# Mutations in a nanobody against a DUF2190 family protein

The starting design is a nanobody (VHH) modelled against a DUF2190 family protein, where it sits on a patch of strands and neighbouring loops. All structures and binding outcomes here are computed, not measured.

Target: MIRTGNEKLDSRTLLLPVASGESITEATMVAIGADGYAVPATAAAGLIVAGVAMEPADNSGGEAGDMQVLVRRGAFVFDNSATVANAVKKTDILKTCYIEDSVTVSMSSTGSSPAGTVLAVDDDGVTVEFNQPTMPATNN

Starting binder: QLQLVESGGGLVQAGGSMRLSCAASRNIEYDVVGWHRQAPGKQRELVAKIFEGTTTYADSVKGRFTISRDNTKNTVYLQMNSLKVEDTAVYYCAARLGAFPGSYWGQGTQVTVSS

Folding the sequences together gives this model.
């Protein structure tokens, strides 16, 4: 057990209140909705990706904030989109990719939110970096 | 650690059906589990995946293949209908715990579709 001095969490770890009725699975992408609560990442506009859940947080029977989820930023591996037109390619390294679902990313921004920065594409999937908050898709 | 064993491959005539099984050494209910295939001289490609009841399919197999899971047997299936010669490949099962790095792969099972 590491004893804490002046720090509560390391610099890449967030403890976020979970939205009412949501259940967050370990090792999946977590976003923050407009009301400031954590939700599973989905292909929806206006989400801000927080990172990856390090443990489950089941708030399916609770009010907003009744559960918290431990989220870590950094680099993680996601599935590539099975839709060829939207798939992340090696030529997309260092570009922004977008949420397709809580374990999948794509290059399609349509109706979705930025997920993170592409670091690698290989047989294991797409390595995505969560260094800093990604801005929601810009309206003009 | 996780061990995956594929079975059910073999020779089948075009237009036929085949069901592949992927047996896991532990509960994989919360893993992203996928079937991939590699034809001779081609890159490995995702065929289908399943995560928490959500299924995703490659365009080339939509409507013909169905992925499913039986958590009581720690087994994921790929039902392949209306098989084409182009479906000939080694089929691999893979599992990964969500976005955590490190996938586990089976040894593969050969599917050969004859005309």
């Amino acid at each position: 057990m590491i004893r804490t001095g002046n720090e509560k969490l390391d610099s890449r770890t967030l403890l976020l209140p979970v939205a009412s009725g949501e259940s967050i699975t370990e090792a999946t992408m977590v976003a923050i909705g407009a009301d400031g609560y954590a939700v599973p990442a989905t292909a929806a506009a206006g989400l801000i990706v927080a990172g990856v859940a390090m443990e489950p947080a089941d708030n399916s029977g609770g009010e907003a904030g009744d559960m918290q989820v431990l989220v870590r930023r950094g680099a993680f591996v996601f599935d590539n989109s099975a839709t060829v037109a939207n798939a992340v390619k090696k030529t997309d390294i260092l570009k922004t990719c977008y949420i397709e679902d809580s374990v999948t990313v794509s290059m399609s921004s349509t109706g979705s939110s930025p997920a993170g920065t592409v670091l690698a594409v290989d047989d294991d999937g797409v390595t995505v970096e969560f260094n800093q908050p990604t801005m929601p898709a810009t309206n003009n | 650690q996780l061990q995956l064993v594929e079975s059910g491959g073999g020779l089948v005539q075009a237009g036929g059906s085949m069901r592949l099984s992927c047996a896991a050494s532990r509960n994989i209910e919360y893993d992203v589990v996928g079937w991939h295939r590699q034809a001779p001289g081609k890159q490995r490609e995702l065929v289908a995946k399943i995560f928490e009841g959500t299924t995703t399919y490659a365009d080339s197999v939509k409507g013909r293949f169905t992925i499913s899971r039986d958590n009581t047997k720690n087994t994921v299936y790929l039902q392949m209908n209306s098989l084409k010669v182009e479906d000939t490949a080694v089929y691999y099962c893979a599992a990964r715990l969500g976005a955590f790095p490190g996938s586990y792969w089976g040894q593969g099972t050969q599917v050969t579709v004859s005309s």

Numbering is sequential along each chain, not an antibody scheme. In CDR3, the A99 backbone hydrogen-bonds to the backbones of target A27 and V77, while the residue nestles against target V52 and F78. Binder F100 covers target E26, A27, V52, M54 and F76. Binder R96 and P101 rest on target V77, and R96 also bonds to target D79 and the D124 backbone.

In CDR2, K49 pairs with target D79, F51 lies against target T28 and V103, and E52 hydrogen-bonds to target T25. From CDR1, V32 meets target V103. Each mutant is compared with the parent sequence, the best design up to that point.

1. For the F51L/A99W/F100N mutant, predicted binding strength shrinks sharply. No reliable pose emerges. Losing the aromatic rings of binder F51 and F100 could cost hydrophobic contact, and tryptophan may crowd the space beside target V52 and F78, but these effects cannot be separated.

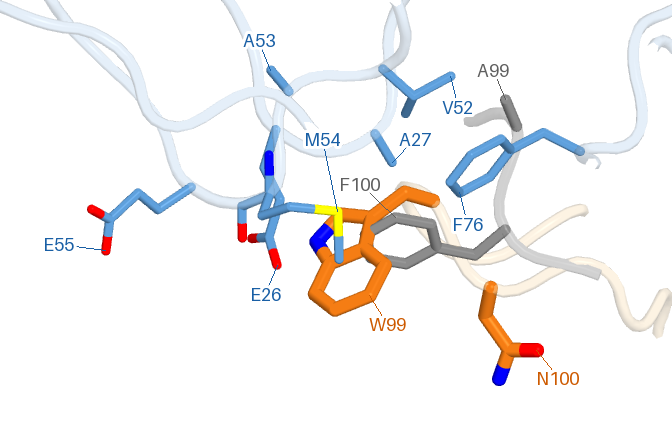
A99W and F100N laid onto the parent's pose near target V52, M54 and F76, with old side chains gray, new ones orange and target residues blue. In every panel, a dashed line is a polar contact in that particular model; a bond that most other predictions lack is treated as absent in the text.

2. Relative to the parent sequence, G98V with A99V makes the predicted interaction much weaker. The mutant cannot be placed with confidence. In the parent, G98 skims the target and A99 pairs with its backbone, a close approach that β-branched side chains may obstruct.

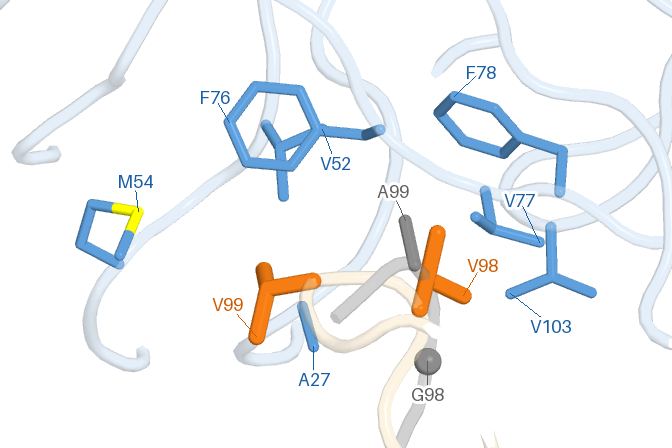
G98V and A99V beside target A27, V52, V77 and F78.

3. The S103A mutant gains predicted affinity. Serine only grazes target D124, whereas alanine settles against it, and binder R96 adds contact with target F78. Dropping the hydroxyl may let CDR3 sit more snugly. S103A enters the parent sequence.

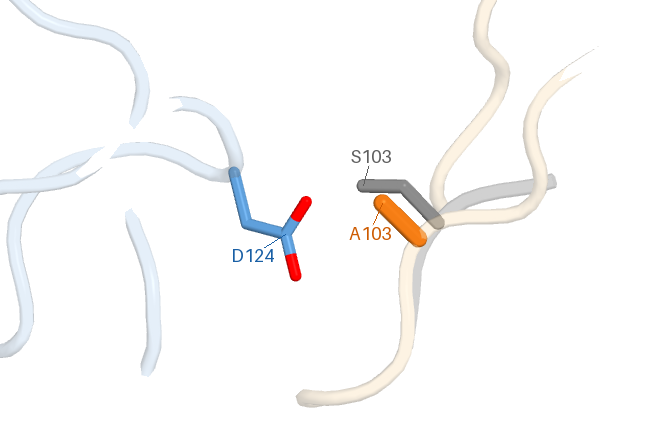
S103A next to target D124.

4. Bearing L97I, A99F and P101M, the binder is predicted to bind far less strongly. Binder F99 loses the backbone bonds to target A27 and V77 and contacts the patch used by binder F100, which loses target E26. Binder M101 keeps target V77, while I97 has no stable partner. The added ring probably displaces the loop.

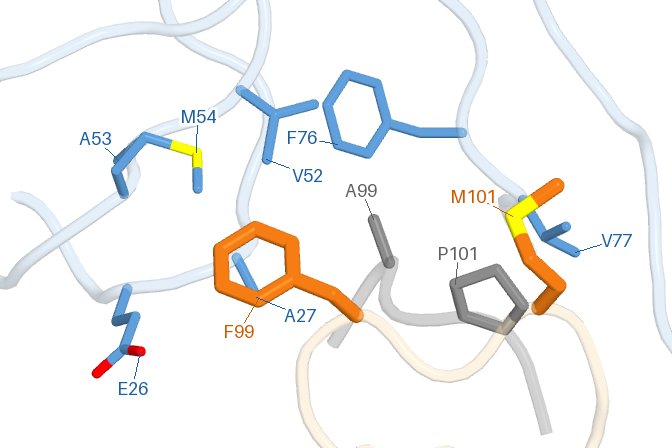
A99F and P101M near target A27, M54, F76 and V77, with the parent laid onto the new pose.

5. Following K49N and A99V, computed affinity decreases steeply, and the binding mode is unresolved. Binder K49 normally forms a salt bridge with target D79 and a hydrogen bond with target T104. Asparagine is shorter and uncharged, though valine at 99 may equally be responsible.

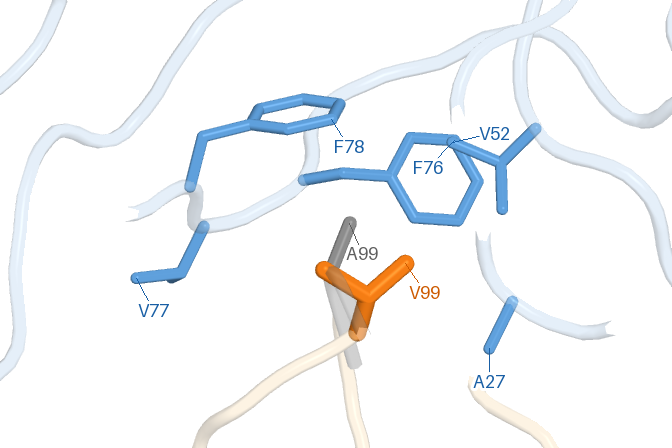
A99V among target A27, V52, V77 and F78.

6. For the E52D mutant, predicted binding strength shrinks. Glutamate touches and hydrogen-bonds to target T25, while aspartate holds no lasting contact. The charge is unchanged, so the likely cause is the reach lost with the missing methylene.

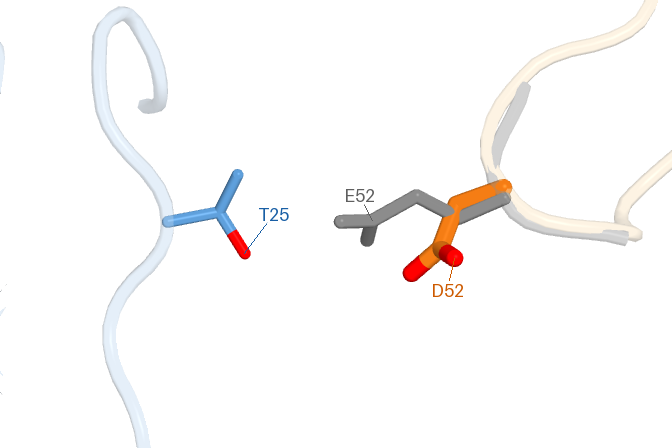
E52D beside target T25.

7. Relative to the parent sequence, R96F, P101L and A103E make the modelled interaction much weaker, with no dependable pose. Phenylalanine cannot reproduce the arginine's salt bridge to target D79 or its hydrogen bonds to the target backbone. The new glutamate may also be repelled by target D124.

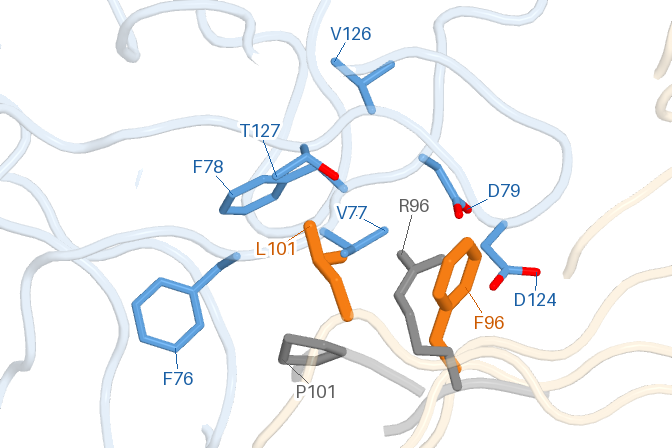
R96F and P101L laid onto the parent's pose near target V77, F78, D79 and D124.

8. The V32Y/E52N/P101V mutant loses much of its predicted affinity. Its placement is uncertain. The replaced residues contact target V103, T25 and V77 respectively, so separate parts of the interface change together, and crowding by tyrosine is only one possible cause.

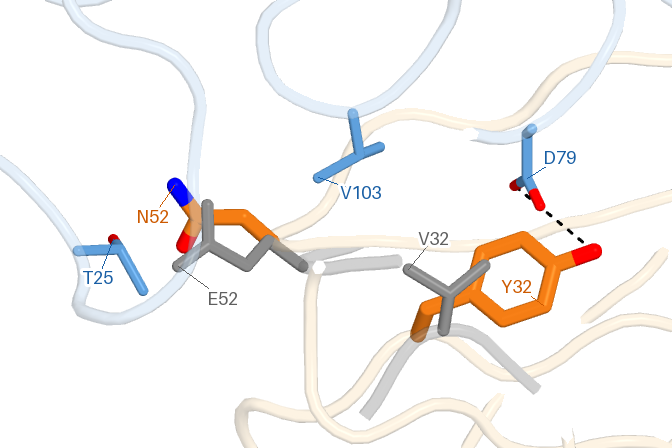
V32Y and E52N with target T25, D79 and V103.

9. Bearing V32F alone, the binder is expected to bind far less strongly. Valine fits against target V103, but the phenylalanine mutant finds no convincing pose. This suggests too little room for an aromatic ring, consistent with the tyrosine mutant.

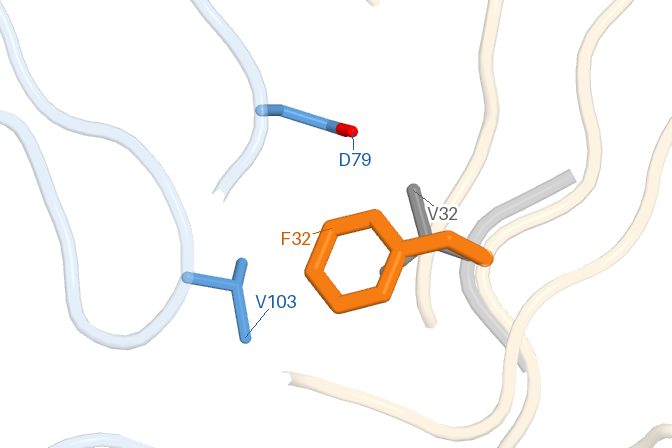
V32F near target D79 and V103.

10. Following A99L, computed affinity decreases greatly. Leucine still touches target V52 and F78 and reaches target V103, but its backbone bond to target V77 is gone. Binder R96 also lets go of that valine. New contacts elsewhere do not compensate, so extra bulk at 99 appears to disrupt a valuable backbone pairing.

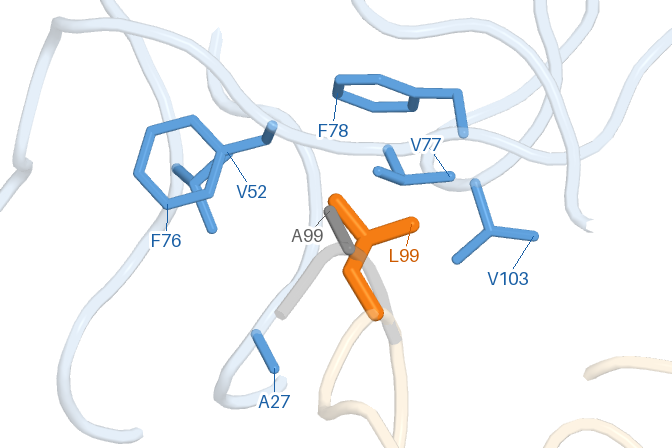
A99L among target A27, V52, V77, F78 and V103.

11. For the V32I mutant, predicted binding strength shrinks. Isoleucine keeps target V103 and extends to target D79. The added contact may be unfavorable because it puts nonpolar bulk beside a carboxylate engaged by binder K49 and R96.

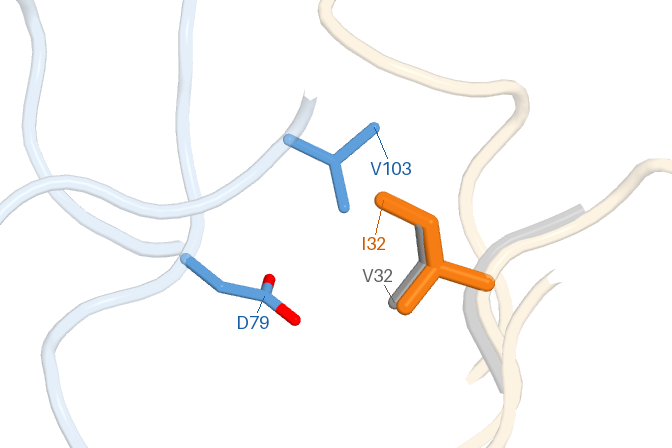
V32I near target D79 and V103.

12. Relative to the parent sequence, E52D with T54R makes the predicted interaction much weaker. Aspartate again loses target T25. Arginine, replacing a threonine with no steady partner, merely brushes target D101 and S102. The contacts do not explain why the drop exceeds that of E52D alone.

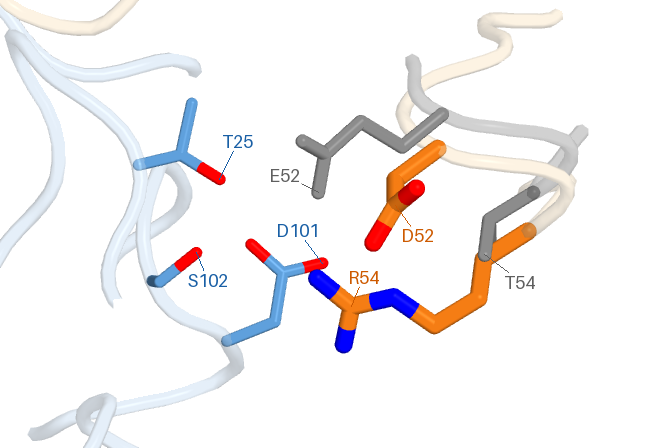
E52D and T54R with target T25, D101 and S102.

13. The F51L/G98N mutant suffers a large loss of predicted affinity and cannot be positioned reliably. Leucine may cover target T28 and V103 less well than the ring does, and asparagine may not fit where glycine passes close to target A27.

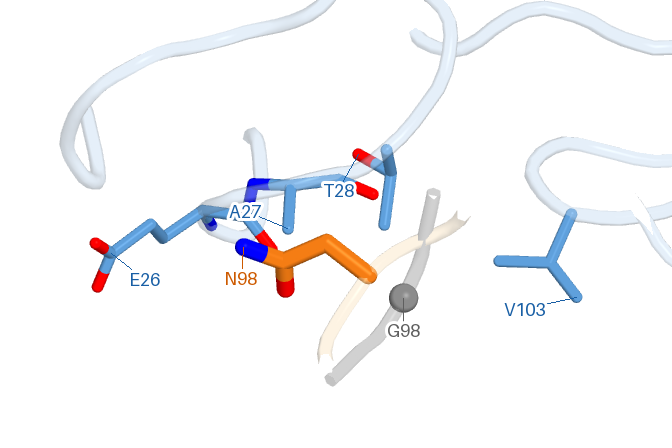
G98N laid onto the parent's pose near target E26, A27, T28 and V103.

14. Bearing T54K and L97K, the binder is predicted to bind more strongly. Binder L97 only grazes target A27, whereas K97 lies along target E26 and forms a salt bridge with it. Binder K54 makes no persistent contact. The new charge pair is a plausible explanation, although neither mutation is tested alone. Both join the parent sequence.

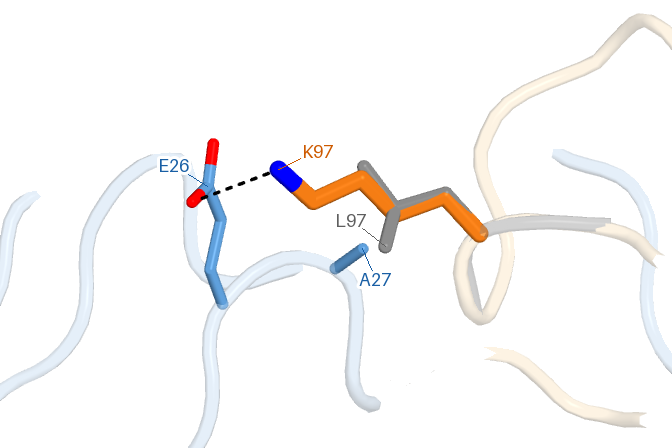
L97K beside target E26 and A27.

15. Following E52D, R96K and G102P, computed affinity increases. Binder K96 keeps the salt bridge to target D79 and the bond to the target V77 backbone, but gives up target F78 and D124. Binder D52 loses target T25, P102 has no stable contact, and framework L46 newly meets target A82.

The contacts explain this gain poorly. Proline may stiffen CDR3, or lysine may fit better, outweighing a mutation that is unfavorable alone in mutant 6. All three mutations are carried forward.

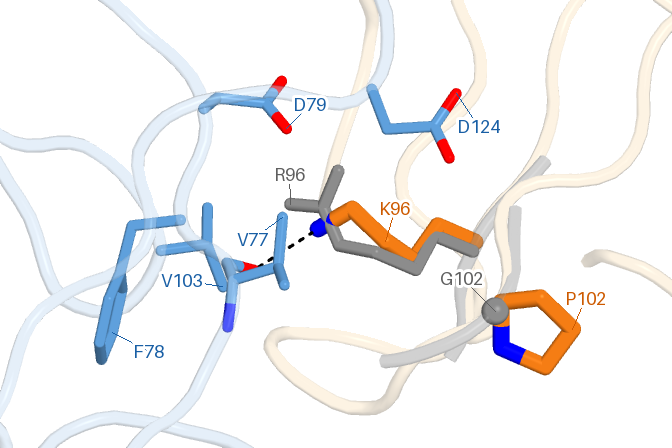
R96K and G102P with target V77, F78, D79 and D124.

16. For the V32N/K96L/K97L mutant, predicted binding strength shrinks drastically, and no trustworthy pose is found. Leucines cannot form the lysines' salt bridges to target D79 and E26, and asparagine brings a polar group to the contact with target V103. Any of these could contribute.

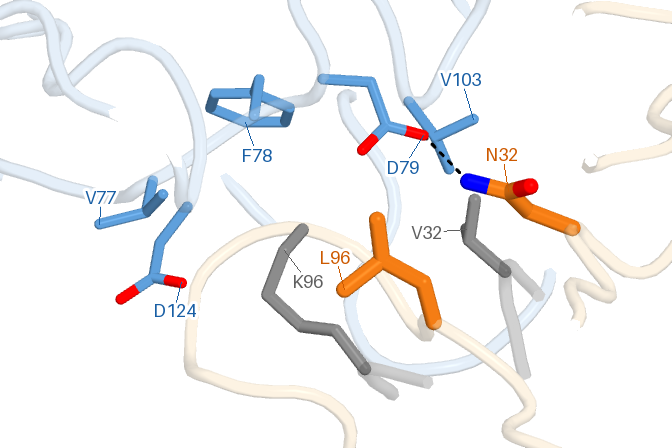
K96L and V32N near target V77, D79 and V103.

17. Relative to the parent sequence, V32L with F51V makes the modelled interaction much weaker. Binder V51 loses target T28 and hardly reaches target V103. Binder L32 extends to target D79, as isoleucine does, and the salt bridge from binder K96 disappears. Lost coverage and crowding of the aspartate may both matter.

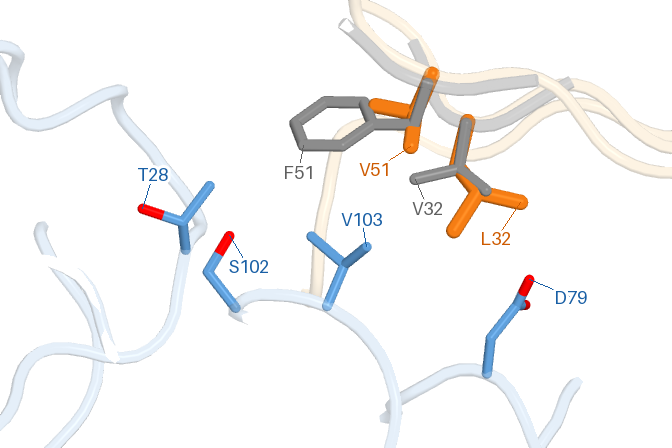
F51V and V32L with target T28, D79 and V103.

18. The V32K/K49H/T56G mutant loses a great deal of predicted affinity. Binder K32 gains a salt bridge to target D79, but H49 scarcely reaches that residue and K96 no longer pairs with it. Binder G56 and L46 lose touch with target A82, and P101 with target V77. A lysine at 32 apparently cannot replace the original arrangement of charges.

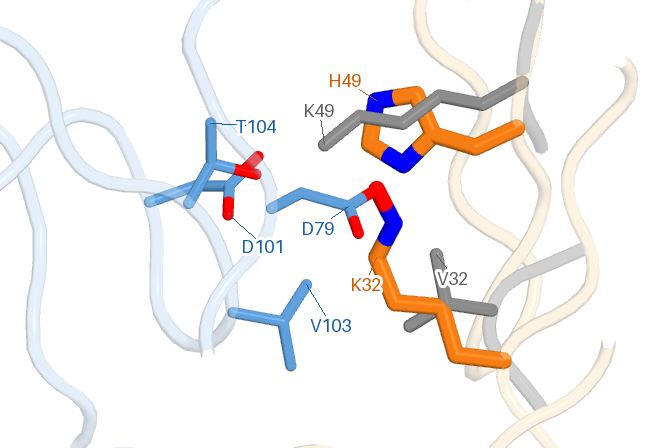
K49H and V32K near target D79, V103 and T104.

The best design overall is mutant 15, which carries E52D, T54K, R96K, L97K, G102P and S103A. It is predicted to bind far better than the starting design, with a confidently modelled interface. Its framework also takes part: R44 and W105 lie against target D123, and W105 hydrogen-bonds to target D124.

Final binder: QLQLVESGGGLVQAGGSMRLSCAASRNIEYDVVGWHRQAPGKQRELVAKIFDGKTTYADSVKGRFTISRDNTKNTVYLQMNSLKVEDTAVYYCAAKKGAFPPAYWGQGTQVTVSS

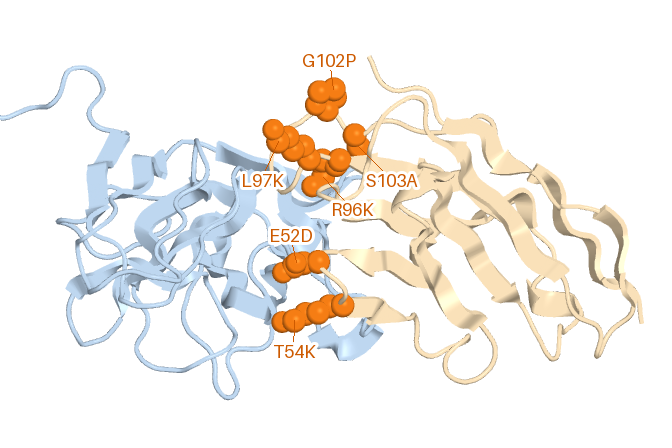
The whole final complex, with the target pale blue, the binder pale orange and side chains that differ from the start as orange spheres.

Against this target, the predictions favor a closely fitting CDR3 flanked by positive charges. Alanine at binder 99 allows backbone pairing with target A27 and V77, and alanine at binder 103 suits the contact with target D124. Lysines at binder 49 and 96 engage target D79, and lysine at 97 engages target E26. Compact V32 and aromatic F51 in the binder cover target V103, while binder F100 and P101 cover target V52, M54, F76 and V77. Support for the lysines, the phenylalanines, G98 and P101 comes only from contacts and combined mutations, so it is less direct.

The predictions disfavor larger side chains at binder 32 and 99, even when they add contacts. They also disfavor combinations that remove the aromatic rings or the positive charges facing target D79 and E26.